# Shaping a helical minibinder against a Clostridium recombinase domain

A tryptophan stands out on one helix of this target, a resolvase/invertase-type recombinase catalytic domain-containing protein from Clostridium. The 65-residue minibinder lays two helices across that residue and its neighbors. All structures and outcomes here reflect how a computational model sees the interface, and none comes from an experiment.

Target sequence: MKILKSLKDKKLGVYLRKESPAENIITGYGRLQWLKYELEEYKGDKKFFIDRSNEDTNLNFLIKAIKSKEIEAVLIWTLDDIDLNLINSLWVTCFMNEIQLISFYEGVIETKDIINTYTGQFSITR

Starting binder sequence: NPKSEIIKKIIEDLIEKAQDLGEAIKKKAKKLDSKKDVIEILELGGKFLEAIKLIRKLIEILKSQ

This is the structural model for those sequences.
Amino acid sequence: MKILKSLKDKKLGVYLRKESPAENIITGYGRLQWLKYELEEYKGDKKFFIDRSNEDTNLNFLIKAIKSKEIEAVLIWTLDDIDLNLINSLWVTCFMNEIQLISFYEGVIETKDIINTYTGQFSITR
Amino acid sequence: NPKSEIIKKIIEDLIEKAQDLGEAIKKKAKKLDSKKDVIEILELGGKFLEAIKLIRKLIEILKSQ
């Protein structure tokens, strides 16, 4: 991802939810493996925050780490992994700390990406 | 169905409002000069979340018709 070069050597927090067995079979790769490959040439420290289905423990740790300046840049796998109540907290926390929220799947997250994700693509069918 | 068309227009207006709120959060975050600015961003974030929740509820109402 080209945007990762703009992060230089910032302390990177990486968030993902572990993939389903079906997704693993279809792609032949796990999400963590893909992100490690994308980050192979990244110069800064990396910390991975990984949640299983139906838990948000490590997402909350990431948010806390951003607030404490332990994390200076953020990469997620996809917005679809993040509950609506927590995406607002993550997104606002990123802005308050001058961090772009970047997704492997969606790219640099803009306001419309959040709206479209959490309203079921209503704006796309117009 | 005239009721459905009214709901659709409200959704459209709320989407536009949500977009404006998201952009306002981004702009305010670039110039955090005081504690008042931080409080304002948190209030804008709350309004952004509420707008999205209302859009979701209205979409469910529309689908039930």

At the outset, binder helix 1 runs past the target's F95, T111, I115 and F122. Helix 2 reaches the target's L84, N88, Y118 and T119, and sets its own F48 against target W91. Mutations always refer to the binder. Each variant is built from, and compared with, the parent sequence, meaning the best design so far.

## 1. Q19G + L42M

Q19G + L42M ranks lower than the starting sequence, which remains the parent. Q19, in helix 1, rests against target T111, while L42, in helix 2, only grazes target V92 and M96. The variant cannot be placed reliably, so its contacts are unknown. Glycine removes a contacting side chain and tends to loosen helices, though the methionine may share the blame.

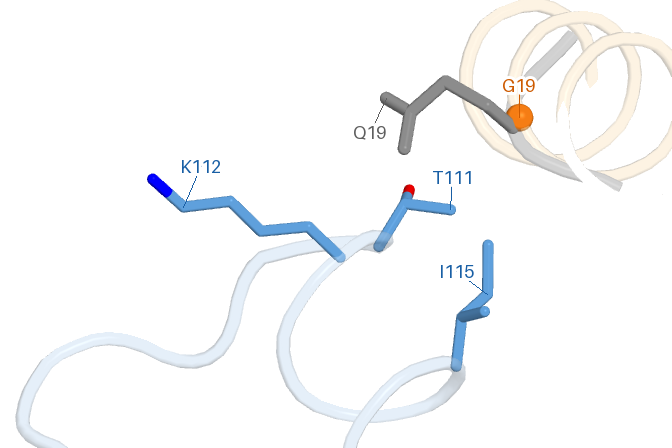
Q19G is overlaid on the parent's pose near target T111, K112 and I115, with the old side chain gray, the new one orange and target residues blue. Dashes in these pictures mark polar contacts in a single prediction; the discussion ignores those that don't recur across predictions.

## 2. Q19D + G46L

Q19D + G46L is predicted to be deleterious and is dropped. No dependable pose emerges. Aspartate replaces the glutamine touching target T111 with a shorter, charged group that favors helices less. In helix 2, leucine adds bulk where G46 just brushes target N88. Either could disturb the fit.

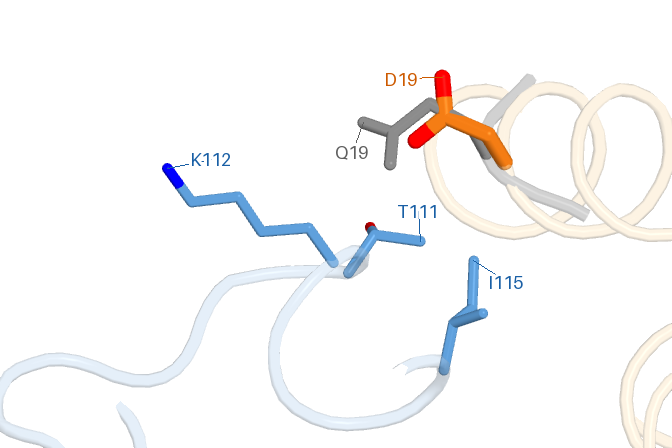
Q19D is shown with target T111, K112 and I115.

## 3. Q19L + L32I + K35E

Q19L + L32I + K35E ranks higher and becomes the parent sequence. Where glutamine met target T111, L19 lies against target K112, I115, I124 and R126. Leucine suits both the isoleucines and the hydrocarbon stems of lysine and arginine.

In the loop, I32 keeps the contact with target M96, and position 35 in helix 2 has no lasting contact before or after. Binder E23 loses its hydrogen bond to target T111. The broader packing at 19 is the likeliest source of the gain, but it is not tested alone.

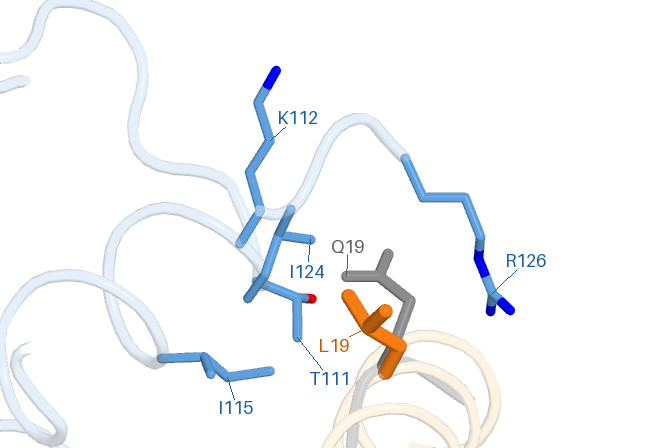
Q19L appears among target T111, K112, I115, I124 and R126.

## 4. I11V + D20W

With I11V + D20W the design ranks far lower, so the parent is kept. Both positions lie in helix 1. I11 has no steady partner in this parent, but D20 forms a salt bridge with target R126. Tryptophan cannot supply that charge and needs much more room, which may be why the placement becomes uncertain.

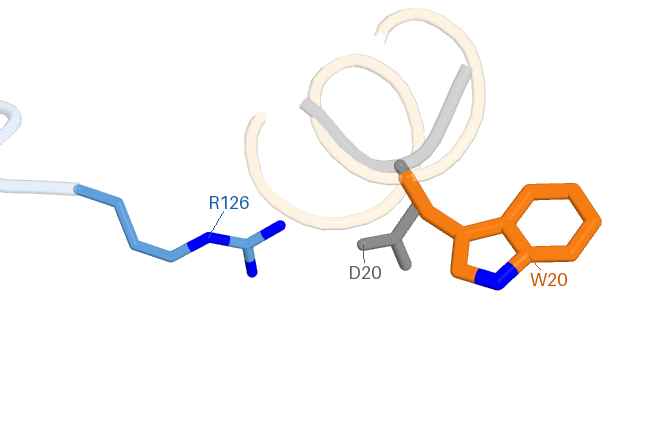
D20W is overlaid on the parent's pose beside target R126.

## 5. I25E + R56Y

I25E + R56Y is predicted to be strongly deleterious and is discarded. I25, in helix 1, leans on target F95. R56, in helix 2, lies along target L84 and Y118 and hydrogen-bonds to the backbone of Y118. The variant has no trustworthy pose. Glutamate is a poor partner for a phenyl ring, and tyrosine lacks arginine's flexible reach, so both are suspect.

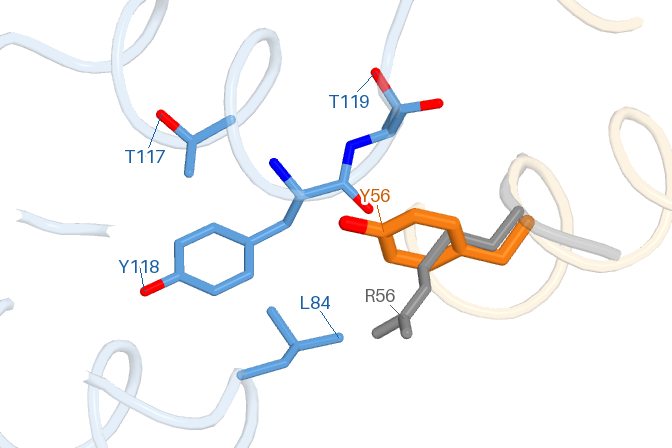
R56Y is overlaid on the parent's pose near target L84, Y118 and T119.

## 6. G22F + R56Q

G22F + R56Q ranks far below the parent, which stays. G22, in helix 1, lightly touches target W91 and T111, and a phenyl ring may not fit in that gap. Glutamine at 56 can donate hydrogen bonds but may be too short to reach the backbone of target Y118. With no reliable pose, neither idea can be checked.

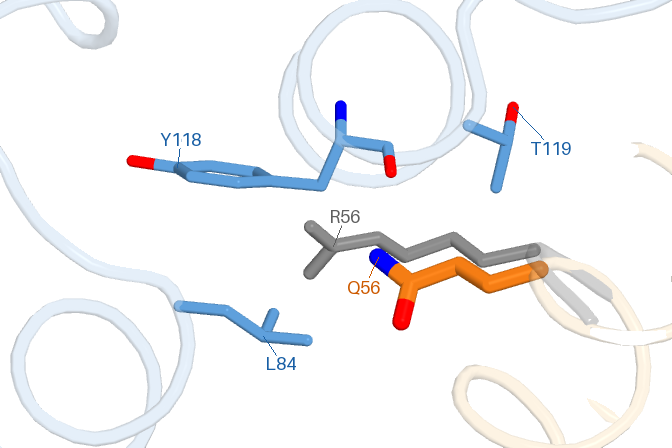
R56Q is overlaid on the parent's pose near target L84, Y118 and T119.

## 7. G45A

G45A alone is predicted to be highly deleterious and is rejected. The backbone of G45, in helix 2, hydrogen-bonds to target N88. Alanine has the same backbone groups and usually stabilizes helices, yet the model can no longer settle on a pose. The likely inference is that the helix approaches the target too closely here to admit even a methyl group.

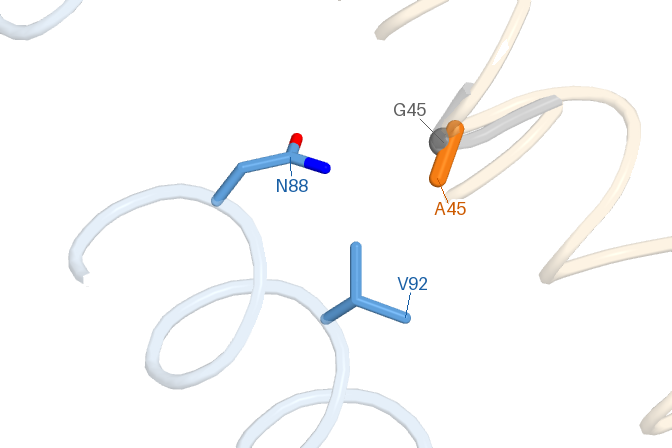
G45A is overlaid on the parent's pose beside target N88 and V92.

## 8. A29S + I61E

A29S + I61E ranks far higher and is carried forward as the parent sequence. Serine at 29, in helix 1, touches target F95 just as alanine does. Position 61, in helix 2, has no steady target contact with either residue. Elsewhere, binder L49 gains a contact with target N85.

These modest changes do not explain so large a gain. Glutamate may suit a position away from the interface better than isoleucine, but the two mutations cannot be separated.

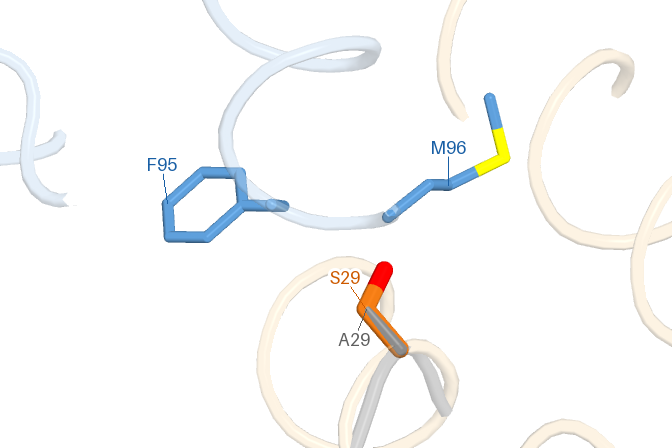
A29S is shown with target F95 and M96.

## 9. A18G + I59L

A18G + I59L ranks much lower, leaving the parent unchanged. A18, in helix 1, sits against target I115, and I59, in helix 2, meets target T119 and Q121. The variant's placement is unresolved. Glycine gives up a contacting methyl group and some helix stability, while leucine keeps isoleucine's size but branches differently. Shape may matter at either site.

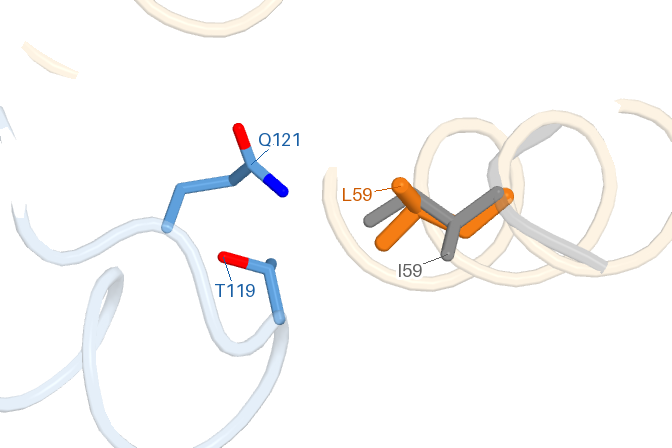
I59L is overlaid on the parent's pose near target T119 and Q121.

## 10. A18E + L19F + I55V

The prediction for A18E + L19F + I55V is strongly deleterious, and the variant is set aside. Glutamate brings charge to the position facing target I115. Phenylalanine puts a rigid ring where L19 fits among target K112, I115, I124 and R126. Valine shortens the helix 2 side chain resting on target T119. Any of these could account for the lack of a credible pose.

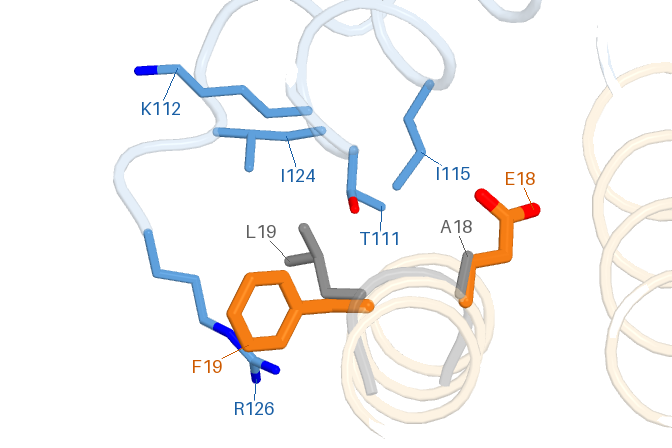
L19F and A18E are overlaid on the parent's pose near target K112, I115, I124 and R126.

## 11. P2E + L42Y + K57E

P2E + L42Y + K57E ranks far lower and is not kept. Neither P2, at the start of helix 1, nor K57, in helix 2, holds a target contact, and L42 only skims target V92 and M96. Tyrosine might crowd that spot, but the parent's contacts offer little explanation and the variant yields no reliable pose.

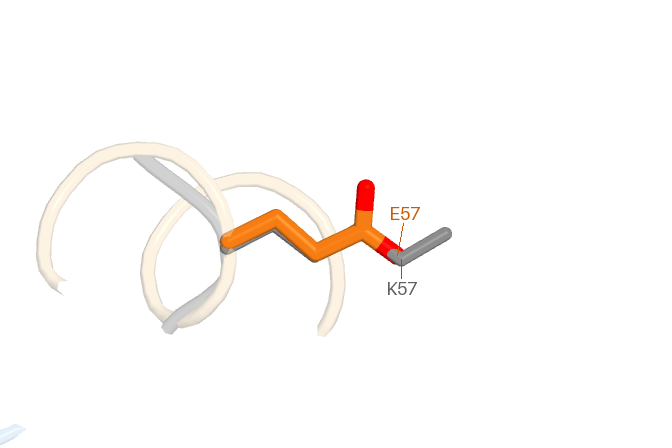
K57E is overlaid on the parent's pose, with no target residue close enough to draw.

## 12. S29R + I32V + G45A

S29R + I32V + G45A is predicted to be very deleterious, so the parent stands. Arginine is much larger than the serine beside target F95, and valine shortens the loop's reach toward target M96. The pose is again uncertain. G45A, next to target N88, has already produced a large drop alone, so little can be learned about the other two mutations.

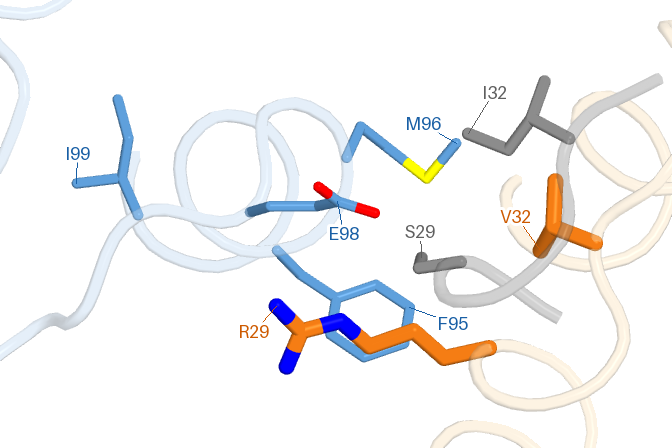
S29R and I32V are shown near target F95, M96, E98 and I99.

## 13. L19R + K26R

L19R + K26R ranks well below the parent and is dropped, with no dependable placement. Arginine at 19 brings positive charge toward target K112 and R126, where repulsion is plausible. K26, in helix 1, lies on target F95 and forms a salt bridge with target E110. Arginine there preserves the charge but could alter the geometry.

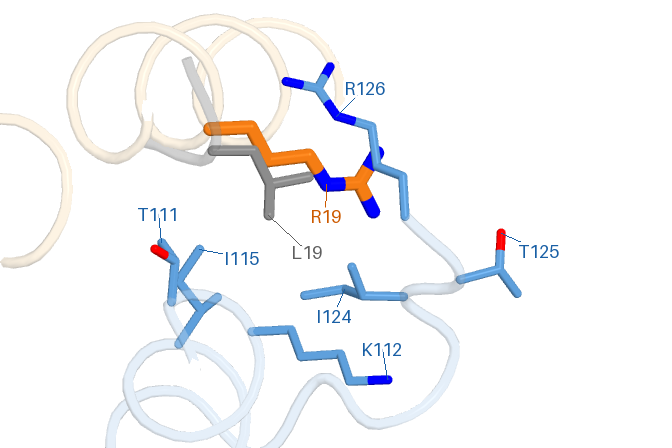
L19R is overlaid on the parent's pose near target K112, I115, I124 and R126.

## 14. I25T + R56N + I59K

I25T + R56N + I59K ranks far lower and is discarded. The binder shifts, and none of the new residues holds a steady contact. T25 gives up target F95, N56 loses both packing and the backbone hydrogen bond at target Y118, and K59 leaves target T119 and Q121. Binder L19 also parts from target K112, and binder L49 from target N85. Shorter or more polar side chains seem unable to hold these widely spaced points.

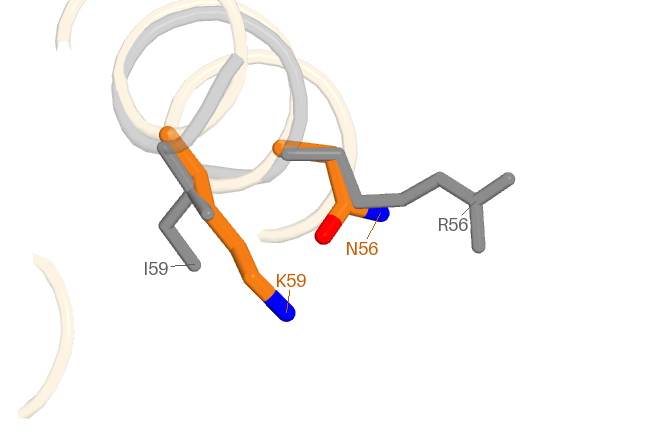
I59K and R56N are shown with the parent binder overlaid on the new pose, with no target residue close enough to draw.

## 15. I10E

I10E is predicted to be beneficial and joins the parent sequence. Position 10, in helix 1, has no steady target contact with either side chain, so contacts do not explain the gain. Glutamate favors helices and tolerates solvent better than isoleucine, and it may act through the binder's own fold.

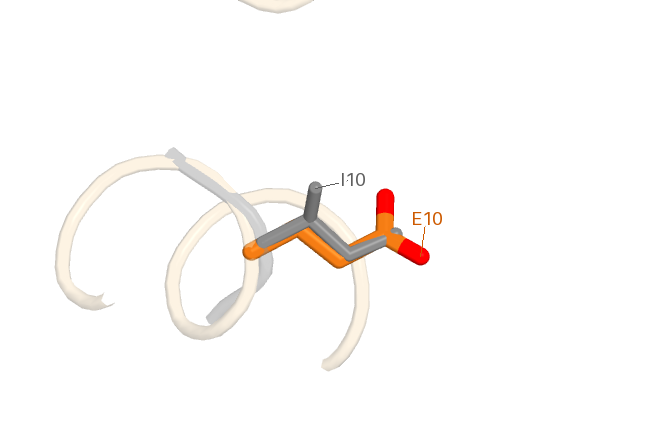
I10E is shown with no target residue close enough to draw.

## 16. I15V + E23L + I55H

I15V + E23L + I55H ranks much lower than the new parent and is rejected. In helix 1, I15 touches target Q121 and I124, whereas E23 has no lasting partner. Valine trims the first of these, and histidine puts a polar ring where I55 meets target T119. Poorer packing is plausible, though the pose is too uncertain to show it.

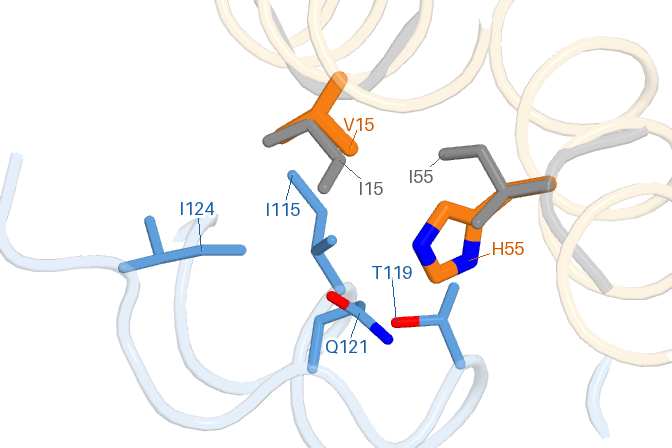
I15V and I55H are overlaid on the parent's pose near target I115, T119, Q121 and I124.

## 17. G22N + L49N + R56N

G22N + L49N + R56N is predicted to be strongly deleterious, and the parent is retained. No reliable pose results. Asparagine fills the gap near target W91 and T111, replaces the helix 2 leucine lying against target L84 and N85, and shortens the reach toward target Y118. It is also a weak helix former, so both fit and fold may suffer.

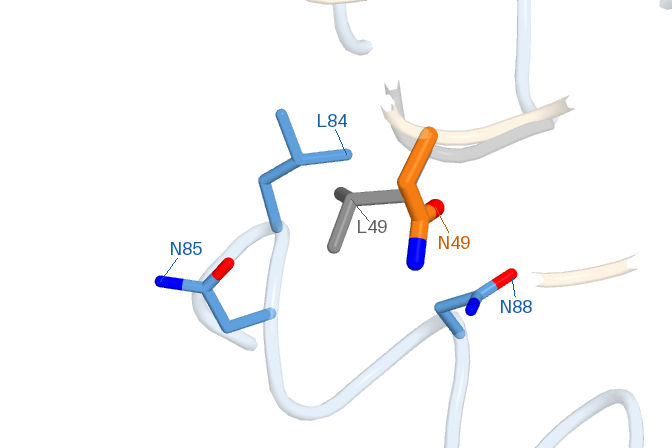
L49N is overlaid on the parent's pose near target L84, N85 and N88.

## 18. I15M + D20A + K26H

I15M + D20A + K26H ranks far lower and is not carried forward. M15 keeps target Q121 but trades target I124 for I115. A20 loses the salt bridge to target R126, and H26 stays on target F95 but loses the bridge to target E110. Binder E16 and L19 also let go of R126.

Binder L49 and R56 gain contacts with target N88 and L84, respectively. This extra packing apparently does not make up for the lost charge pairs.

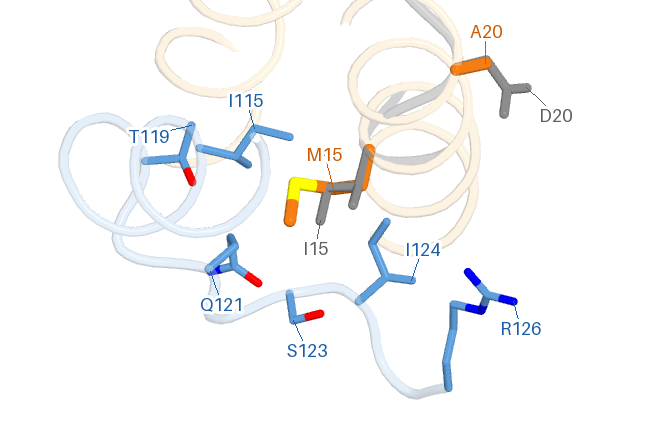
I15M and D20A are shown near target I115, Q121, I124 and R126.

## 19. A18L + L49M

For A18L + L49M the prediction is strongly deleterious, and the parent stays. L18 still touches target I115, and M49 keeps target L84 while exchanging N85 for N88. Binder I52 gains target T119, and binder R56 gains target L84.

Helix 1, however, loses the salt bridges from E16 to target R126 and from K26 to target E110, along with L19's contact with target K112. The larger residue at 18 may wedge this helix outward, although L49M could contribute.

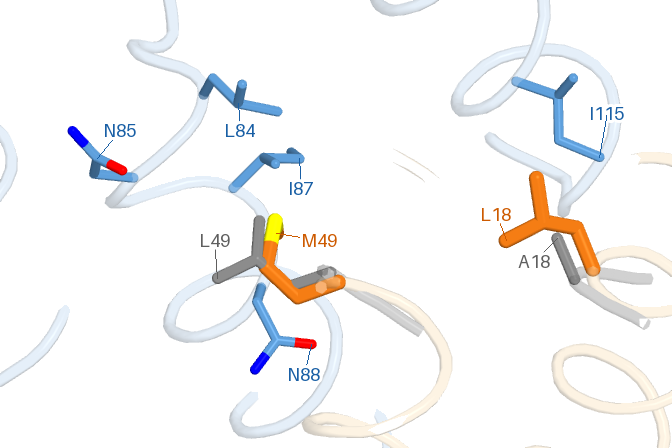
L49M and A18L are shown near target L84, N85, N88 and I115.

## What this target wants

The best design is variant 15, carrying I10E + Q19L + A29S + L32I + K35E + I61E. It ranks far higher than the start, and its interface is predicted with confidence.

Final binder sequence: NPKSEIIKKEIEDLIEKALDLGEAIKKKSKKIDSEKDVIEILELGGKFLEAIKLIRKLIEELKSQ

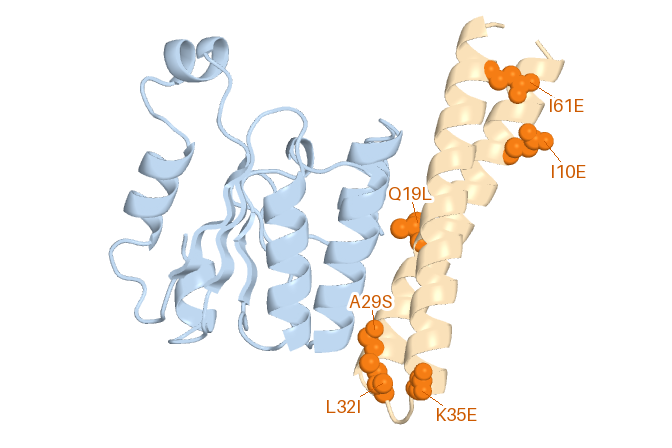
The final complex shows the target in pale blue and the binder in pale orange, with side chains that differ from the start as orange spheres.

The predictions favor a mostly nonpolar binder face. F48 lies against target W91, T111, I114 and I115, although it is never varied. Leucine at 19 fits beside target I115 and I124, while variants carrying glycine, aspartate, phenylalanine or arginine there rank lower. Aliphatic side chains cover the rest: I15 at target I124, I25 at target F95, I32 and I41 at target M96, L49 and I52 at target L84, and I55 and I59 at target T119.

Polar partners complete the modelled interface. Binder E16 and D20 pair with target R126, binder K26 with target E110, and binder K53 with target N85, while the long R56 reaches the backbone of target Y118. Away from the interface, glutamate is favored at 10 and appears in improved variants at 35 and 61.

The predictions argue against adding bulk where the helices come close to the target. Glycine at 45 is the clearest case, and alanine at 18 and glycine at 22 also seem best kept. They likewise discourage breaking the salt bridges or making the aliphatic contacts shorter or more polar. Apart from G45A and I10E, these lessons come from combined mutations, so each position's share remains an inference.